# Swapping side chains in an antibody against ribosomal protein L7/L12

The target is the C-terminal domain of ribosomal protein L7/L12 from Tistrella.

Target sequence: MPMIPHHDATTRGLICPTCGWSVVSTALPAVLTDDRPWRLFAAGFPTTDRDRLKALAEVRGSNLVEAAKLVRAMGTGPDTLVFEGRASELVQRMARLRAAGITVATDPGFPHDTPAALAAARRVRVAL

Starting antibody Fv, with heavy (H:) and light (L:) chains each numbered sequentially: VH: DVQLQESGPSLVKPSQTLSLTCSVTGDSLYNGLWSWIRKFPGNRLEYMGFVQYRGTKYYNPSLKSRISITRDTSKNQYYLDLNSVTTEDTATYYCANLAEGYWGQGTLVTVSA VL: DIVLTQSPATLSVTPGNSVSLSCRASQSISDELHWYQQKSHESPRLLIKYASELESGIPSRFSGSGSGTDFTLSINSVETEDFGMYFCQQSNSEPYTFGGGTKLEIK

Predicted structure:
Amino acid sequence: MPMIPHHDATTRGLICPTCGWSVVSTALPAVLTDDRPWRLFAAGFPTTDRDRLKALAEVRGSNLVEAAKLVRAMGTGPDTLVFEGRASELVQRMARLRAAGITVATDPGFPHDTPAALAAARRVRVAL
Amino acid sequence: DVQLQESGPSLVKPSQTLSLTCSVTGDSLYNGLWSWIRKFPGNRLEYMGFVQYRGTKYYNPSLKSRISITRDTSKNQYYLDLNSVTTEDTATYYCANLAEGYWGQGTLVTVSA
Amino acid sequence: DIVLTQSPATLSVTPGNSVSLSCRASQSISDELHWYQQKSHESPRLLIKYASELESGIPSRFSGSGSGTDFTLSINSVETEDFGMYFCQQSNSEPYTFGGGTKLEIK
């Protein structure tokens, strides 16, 4: 769920309407404002690995059958595009794939590959 | 609407290097195996190799160290260099992305003195 | 290298009749077999992927079947635009390989 704009007499920013978490406008973490189309690449794995297949399907927004078809075309290196989107979306998807043991890469290099950026991105996602 | 277009010389002398360019429009090189395939007289097709966006490459062992496939992502192009050609390298050369069914129109390269 | 053997080499058919083209692999390639059509002076056109999946935009008179080592491309009610060369291609093992082709010609 998206953070929503928040204004009062002295501040501007984003607020989570459910949990009350907020970010003041000029102090927003860079990961939340970087809207460049970042690209996430992944390495293949055996299609019998259900945990990795589930992770890939989640990242792509697809079912397991479509994810398995993609994996059949993947090589052993992180050379297959699996997601393109803004920095806050990519950092979360990167974390999900890594947690499943999938080797990933970005191109160009991703400046928001930090625990702080992931934490910031997750706060927005949880509020939704 | 994706298009692949081969360009380069149509005549190459024996022992020289055959160099071809594939220009890709309507899609980016970010995903897929950007391949070179050739068709010999007599309708025999040979898969030569590929390059991927991040630089990973594969070459058919039949071509050994004679082949190089590279790419320039800023120009959305990829390239074939085939060294030390002989008349046996005379063929129609295609650039292709087989998984997507994309093929160039093909370019006939004749290797002759 | 996996050898793909296509038969027959040439198939003559009257438009309206149905035909089947064979492709046999030298070892199991599961369902990793694809079919292409190539008309004179044109590039190959993908018809069938993964043995039986019809490519978008290809007429439904084309169909594919088989797995393992034996594969068939079927054309129901051949039309005049269908004449040309047909190739099978495997993606199971590198190097990818093509069959020698079947020429479909008017009888």

All structures and binding effects described here are predicted by computation, and none has been measured in a laboratory.

## Step 1: H:Gln52, H:Tyr53 and L:Ser52

The swaps are H:glutamine 52 to arginine, H:tyrosine 53 to phenylalanine and L:serine 52 to threonine. Predicted binding is greatly improved over the starting design, and this variant becomes the template, the design on which further swaps are made.

In CDR-H2, H:Gln52 rests against the target's Asp79 (target residues carry no prefix). H:Arg52 keeps that contact and adds a hydrogen bond to the backbone of Ala73. A long, positive side chain plausibly suits a site with an acid nearby and backbone within reach. H:Phe53 stays against Phe41 but gives up the tyrosine's contact with Asp107, while H:Tyr30 loses its hydrogen bond to Arg39. Neither L:Ser52 nor L:Thr52, in CDR-L2, steadily touches the target. The arginine is a tempting explanation, but the swaps come together and share the credit.

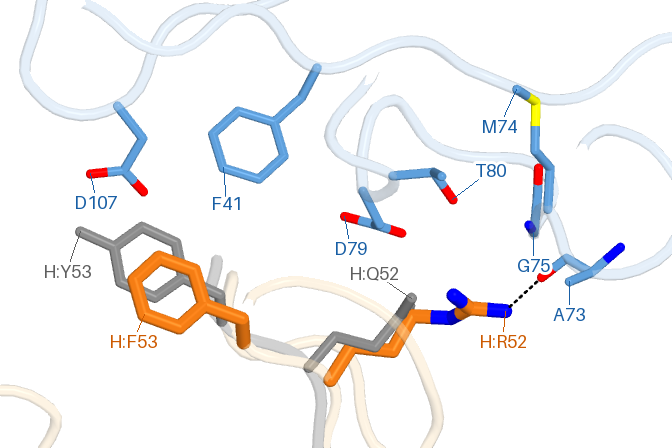
H:glutamine 52 to arginine and H:tyrosine 53 to phenylalanine, with old side chains in gray, new ones in orange and target residues, including Phe41, Ala73 and Asp79, in blue. Throughout, dashed lines are the polar contacts of just the one model drawn; some don't hold up in repeat predictions, and the text doesn't count them.

## Step 2: H:Arg52, H:Thr56 and H:Ala99

Changing H:arginine 52 to lysine, H:threonine 56 to serine and H:alanine 99 to valine reduces predicted binding, so the template stays.

H:Lys52 forms a salt bridge with Asp79 and a hydrogen bond to Thr80, but lacks arginine's bond to the Ala73 backbone. H:Ser56 preserves threonine's hydrogen bond to Asp79, and position H:99 in CDR-H3 makes no stable contact either way. Elsewhere, H:Asn31 loses its bond to the Leu81 backbone and H:Tyr30 regains its bond to Arg39. Losing the link to Ala73 may contribute, and a new salt bridge evidently does not guarantee a better design.

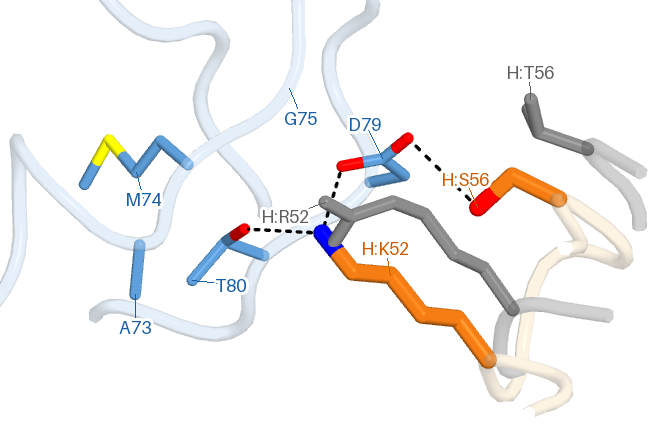
H:arginine 52 to lysine and H:threonine 56 to serine, beside the target's Ala73, Asp79 and Thr80.

## Step 3: L:Asp31, L:Glu32 and L:Glu53

This step changes L:aspartate 31 to serine, L:glutamate 32 to aspartate and L:glutamate 53 to glutamine. Predicted binding is sharply reduced, and the swaps are dropped.

In the template, L:Asp31 and L:Glu32 of CDR-L1 form salt bridges with Arg72. L:Ser31 has no lasting contact, and L:Asp32, still negative but one carbon shorter, only grazes Arg72. In CDR-L2, position H:53's light-chain namesake, L:53, trades a faint contact with Lys69 for one with Arg72. The likely cost is that Arg72 is left without a well-placed acidic partner.

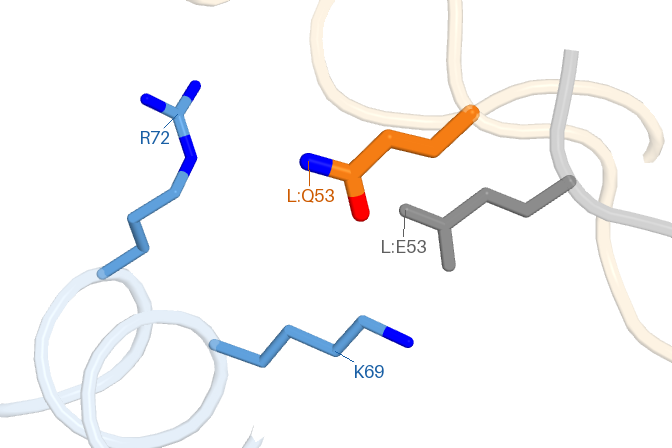
L:glutamate 53 to glutamine, near the target's Lys69 and Arg72.

## Step 4: H:Tyr30 and H:Asn31

With H:tyrosine 30 to phenylalanine and H:asparagine 31 to tyrosine, predicted binding is greatly reduced. The template is retained.

These CDR-H1 residues both lie against Leu81. H:Tyr30 also touches Arg39, while H:Asn31 touches Thr80 and hydrogen bonds to the Leu81 backbone. The variant cannot be placed reliably on the target, so its contacts are unknown. Removing the hydroxyl, or replacing a small amide with a bulky ring, may spoil the fit.

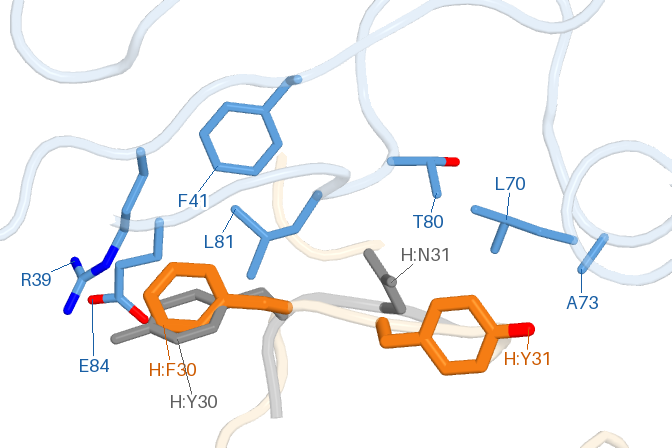
H:tyrosine 30 to phenylalanine and H:asparagine 31 to tyrosine, with the target's Arg39, Thr80 and Leu81.

## Step 5: H:Arg52

The only swap is H:arginine 52 to histidine. It strongly reduces predicted binding and is not kept.

No dependable bound arrangement emerges. Histidine is shorter than arginine and mostly neutral, so it probably cannot both lie along Asp79 and reach the Ala73 backbone. Because nothing else changes, the loss can be assigned to this position.

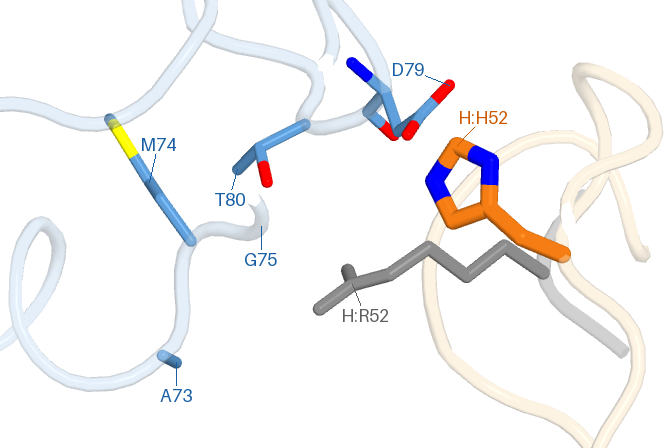
H:arginine 52 to histidine, laid onto the template's pose near the target's Ala73 and Asp79.

## Step 6: H:Arg54 and L:Tyr50

Next come H:arginine 54 to tyrosine and L:tyrosine 50 to glycine. Predicted binding falls far below that of the template, which stays.

H:Arg54 in CDR-H2 lies against Phe41, hydrogen bonds to the Pro78 backbone and forms salt bridges with Asp79 and Asp107. A neutral tyrosine cannot supply that charge pairing. In CDR-L2, glycine removes the ring that L:Tyr50 rests on Arg72. Either loss could matter, and the modelled complex is too uncertain to separate them.

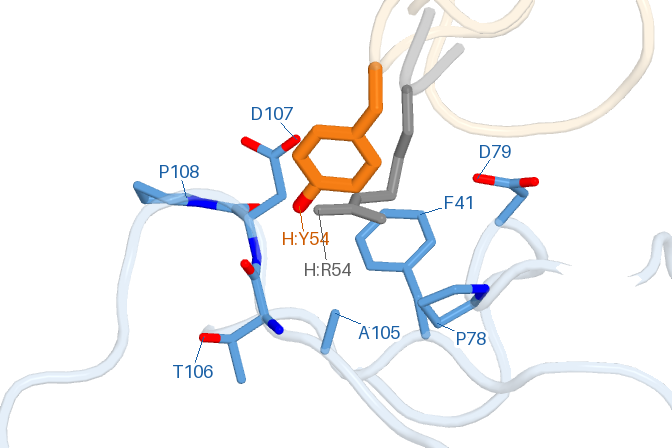
H:arginine 54 to tyrosine, overlaid on the template's pose among the target's Phe41, Pro78, Asp79 and Asp107.

## Step 7: L:Asp31 and L:Glu32

Swapping L:aspartate 31 to glutamine and L:glutamate 32 to methionine greatly reduces predicted binding. Neither swap is carried forward.

Both replacements are uncharged, so neither can form a salt bridge with Arg72, and the variant finds no convincing position on the target. Together with step 3, this suggests that CDR-L1 needs an acid that reaches Arg72.

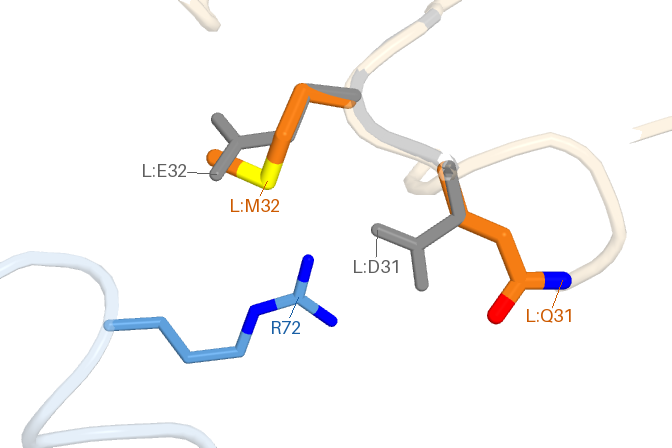
L:aspartate 31 to glutamine and L:glutamate 32 to methionine, laid onto the template's pose beside the target's Arg72.

## Step 8: H:Phe53 and L:Glu53

Here H:phenylalanine 53 to leucine is paired with L:glutamate 53 to aspartate. The result is a large reduction in predicted binding, and the template stands.

Both swaps look conservative, yet the binding geometry becomes uncertain. Leucine is hydrophobic but lacks the flat ring that H:Phe53 sets against Phe41. Aspartate shortens a side chain that only brushes Lys69. Lost aromatic packing is a reasonable guess, although this step does not isolate it.

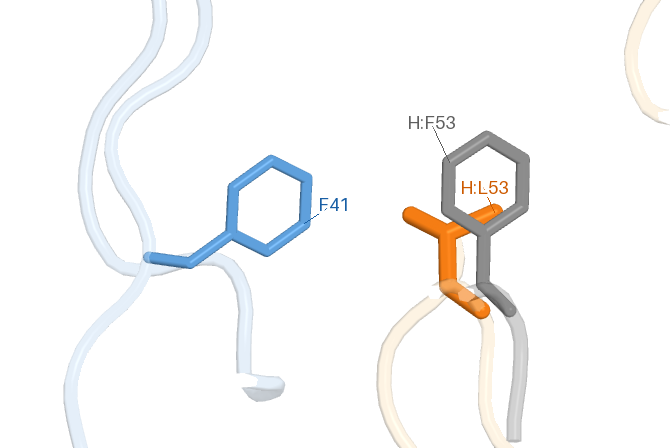
H:phenylalanine 53 to leucine, next to the target's Phe41.

## Step 9: H:Phe53

On its own, H:phenylalanine 53 to arginine leaves predicted binding much reduced, and it is discarded.

A flexible, charged side chain replaces the ring facing Phe41, and no trustworthy contacts can be read from the new model. Since tyrosine and phenylalanine both pack here, this patch seems to prefer an aromatic partner.

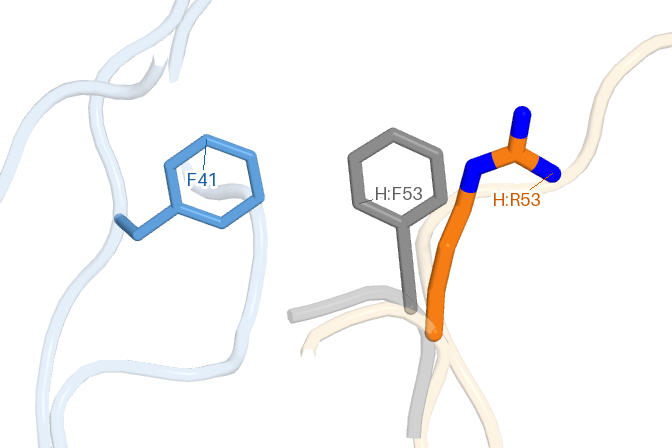
H:phenylalanine 53 to arginine, with the target's Phe41.

## Step 10: H:Thr56 and L:Asp31

The swaps are H:threonine 56 to serine and L:aspartate 31 to lysine. Predicted binding is improved, and both enter the template.

H:Ser56 hydrogen bonds to Asp79 just as threonine does. L:Lys31 gives up the salt bridge to Arg72 and makes no steady contact, but L:Glu32 now packs against that arginine. L:Tyr50 gains contact with Lys69, and H:Tyr30 bonds to Arg39 while leaving Leu81. H:Asn31 loses its Thr80 contact and its bond to the Leu81 backbone.

These mixed changes do not clearly explain the gain. They do show that L:Asp31 is dispensable here, which points to L:Glu32 as the more important acid in steps 3 and 7.

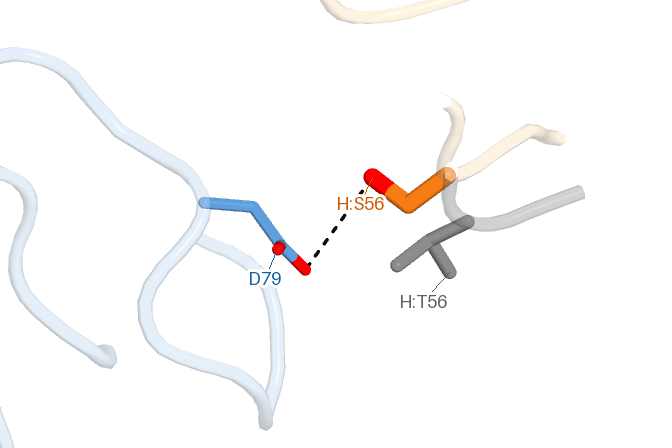
H:threonine 56 to serine, beside the target's Asp79.

## Step 11: H:Arg54 and L:Asn92

After H:arginine 54 to threonine and L:asparagine 92 to alanine, predicted binding is sharply reduced. The template from step 10 remains.

The variant's placement is unresolved. L:Asn92 in CDR-L3 only skims Arg72 in the template, so suspicion falls mainly on the heavy-chain swap. Threonine is short and neutral, a poor substitute for an arginine spanning Asp79 and Asp107.

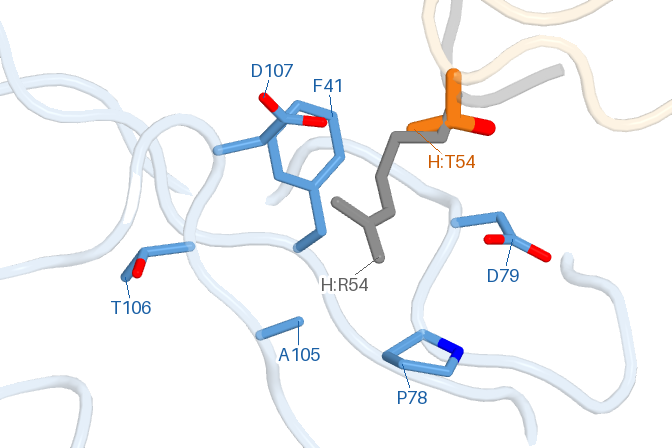
H:arginine 54 to threonine, superimposed on the template's pose near the target's Phe41, Asp79 and Asp107.

## Step 12: H:Leu33

A single swap, H:leucine 33 to lysine, improves predicted binding and is carried into the template.

H:Leu33 in CDR-H1 scarcely reaches Ala73. Lysine packs against it and donates a hydrogen bond to its backbone, which H:Arg52 also engages. H:Ser56 loses its hydrogen bond to Asp79 but stays in contact. Ala73 lies at the end of a helix, where backbone carbonyls are often exposed, so a long side chain with a positive tip probably suits it well.

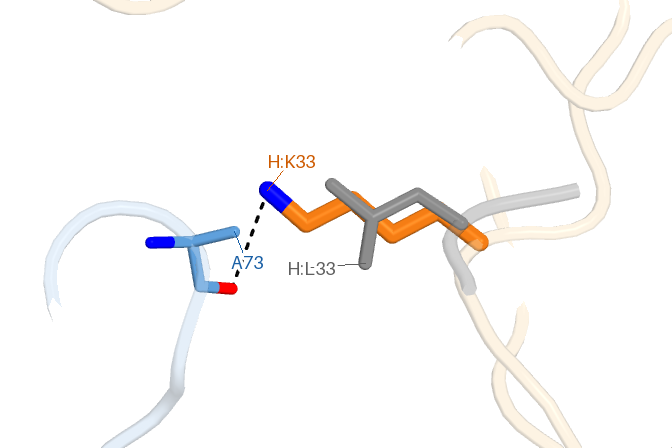
H:leucine 33 to lysine, next to the target's Ala73.

## Step 13: H:Phe53, H:Arg54 and H:Ser56

This step combines H:phenylalanine 53 to tyrosine, H:arginine 54 to threonine and H:serine 56 to arginine. Predicted binding is greatly reduced, and none is adopted.

The model gives no reliable new contacts. Tyrosine at H:53 packs against Phe41 in the starting design, so removing the salt bridges of H:Arg54 is the more likely problem. An arginine at H:56, where serine touches Asp79, apparently does not compensate.

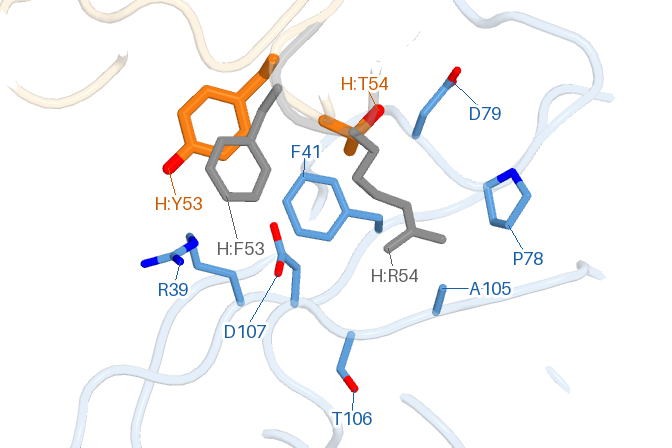
H:arginine 54 to threonine and H:phenylalanine 53 to tyrosine, with the target's Phe41, Asp79 and Asp107.

## Step 14: H:Tyr30

Changing H:tyrosine 30 to glutamate brings a steep reduction in predicted binding, so the tyrosine stays.

H:Tyr30 both lies against Arg39 and hydrogen bonds to it. Glutamate might seem a natural partner for arginine, yet no well-defined complex is predicted. The ring's breadth and reach may matter more here than an opposite charge.

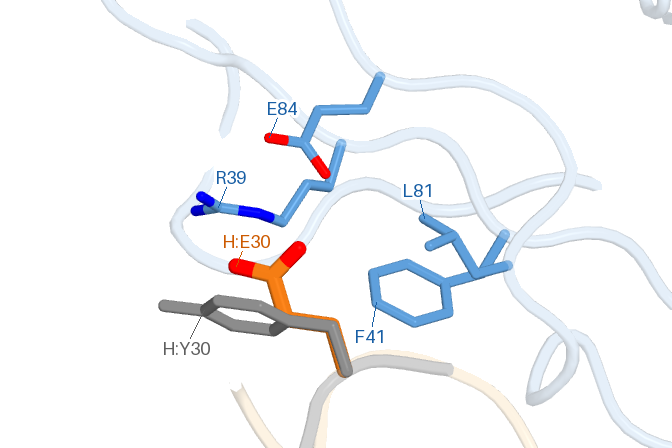
H:tyrosine 30 to glutamate, laid onto the template's pose near the target's Arg39, Leu81 and Glu84.

## Step 15: H:Tyr30, H:Lys33 and L:Tyr50

The swaps are H:tyrosine 30 to alanine, H:lysine 33 to glycine and L:tyrosine 50 to glycine. Together they strongly reduce predicted binding, and the template is kept.

H:Ala30 still touches Arg39 but loses the hydrogen bond. The glycines give up the contacts of H:Lys33 with Ala73 and of L:Tyr50 with Lys69. Packing elsewhere against Leu81 and Asp79 also thins, although H:Arg52 gains a bond to Thr80. Trimming these side chains appears to loosen the interface beyond the swapped positions.

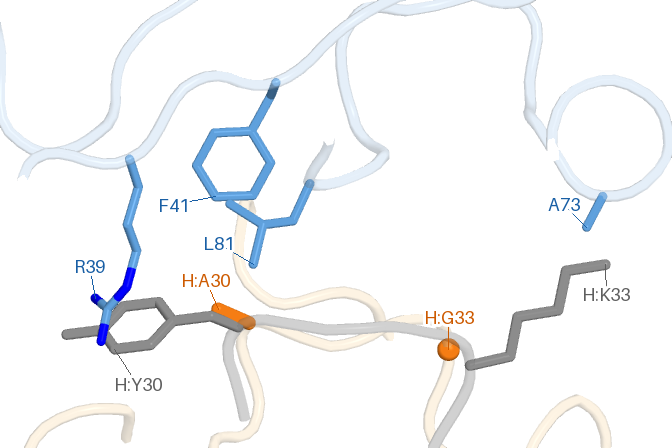
H:tyrosine 30 to alanine and H:lysine 33 to glycine, with the target's Arg39, Ala73 and Leu81.

## Step 16: H:Tyr30, H:Phe53 and H:Ser56

With H:tyrosine 30 to arginine, H:phenylalanine 53 to lysine and H:serine 56 to tyrosine, predicted binding is much reduced. The variant is set aside.

Its position on the target is uncertain, so only the old contacts offer clues. Arginine would bring a like charge toward Arg39, lysine removes the ring against Phe41 and Asp107, and tyrosine may crowd Asp79.

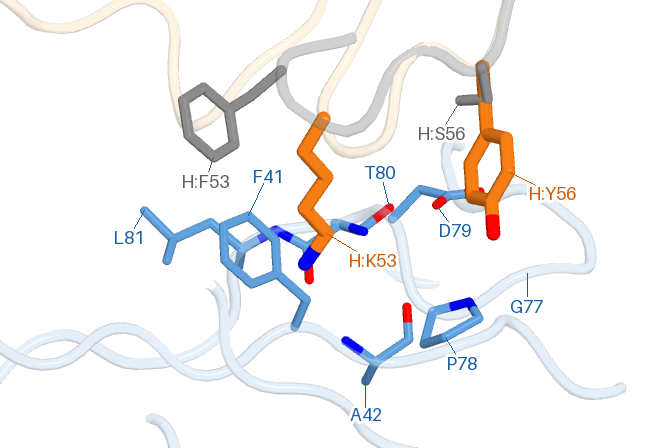
H:serine 56 to tyrosine and H:phenylalanine 53 to lysine, overlaid on the template's pose by the target's Phe41 and Asp79.

## Step 17: H:Tyr30 and L:Glu53

Pairing H:tyrosine 30 to glutamate with L:glutamate 53 to histidine greatly reduces predicted binding, and the template is unchanged.

In the template, L:Glu53 forms a salt bridge with Lys69 but sits near the like-charged Glu66. Histidine could ease that repulsion at the cost of the bridge, though no credible complex is available to check. The swap facing Arg39 is already very damaging alone in step 14, so little can be learned about the histidine.

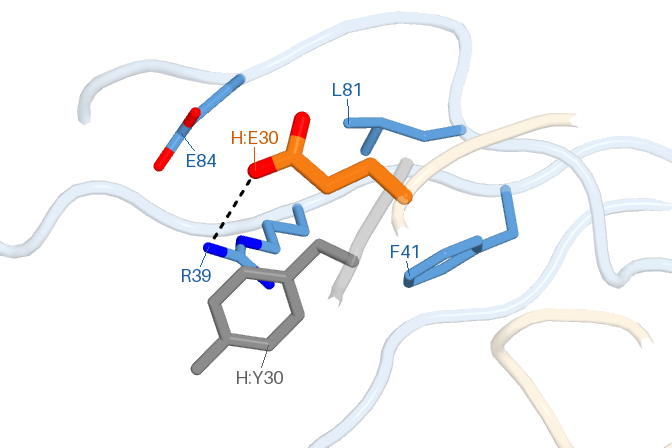
H:tyrosine 30 to glutamate, among the target's Arg39, Phe41, Leu81 and Glu84.

## The final design and what the target favors

The best design is the template from step 12, with a confidently modelled interface and predicted binding greatly improved over the start. It carries H:Lys33, H:Arg52, H:Phe53, H:Ser56, L:Lys31 and L:Thr52.

Final sequence: VH: DVQLQESGPSLVKPSQTLSLTCSVTGDSLYNGKWSWIRKFPGNRLEYMGFVRFRGSKYYNPSLKSRISITRDTSKNQYYLDLNSVTTEDTATYYCANLAEGYWGQGTLVTVSA VL: DIVLTQSPATLSVTPGNSVSLSCRASQSISKELHWYQQKSHESPRLLIKYATELESGIPSRFSGSGSGTDFTLSINSVETEDFGMYFCQQSNSEPYTFGGGTKLEIK

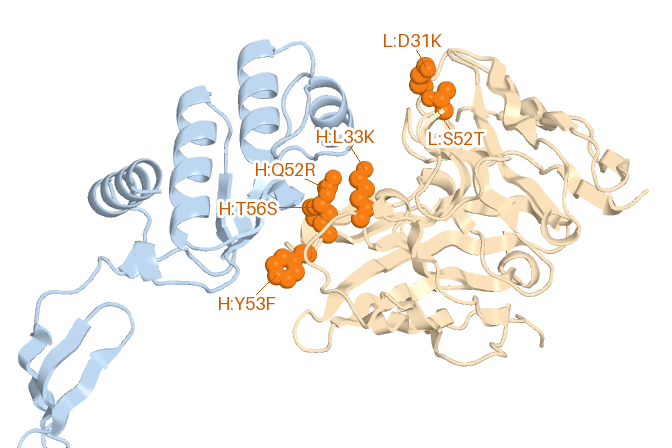
The whole final complex, with the target in pale blue, the binder in pale orange and side chains that differ from the start as orange spheres.

The predictions favor long, positive side chains on the heavy chain: H:Arg54 between Asp79 and Asp107, and H:Arg52 and H:Lys33 at the Ala73 backbone. Beside them they favor aromatic rings, with H:Phe53 against Phe41 and H:Tyr30 against Arg39. Small polar residues fit at H:31, by Leu81, and H:56, by Asp79, although these are only tested alongside other swaps.

On the light chain, where all the evidence comes from combined swaps, the favored arrangement has L:Glu32 reaching Arg72, and L:Tyr50 and L:Glu53 meeting Lys69. Position L:31 need not be acidic.

The changes to avoid, by these predictions, are shortening or neutralizing the CDR-H2 arginines, removing the contacting rings and leaving Arg72 without an acid long enough to reach it. Matching charges appears to help only when the side chain also has the length and shape for its site.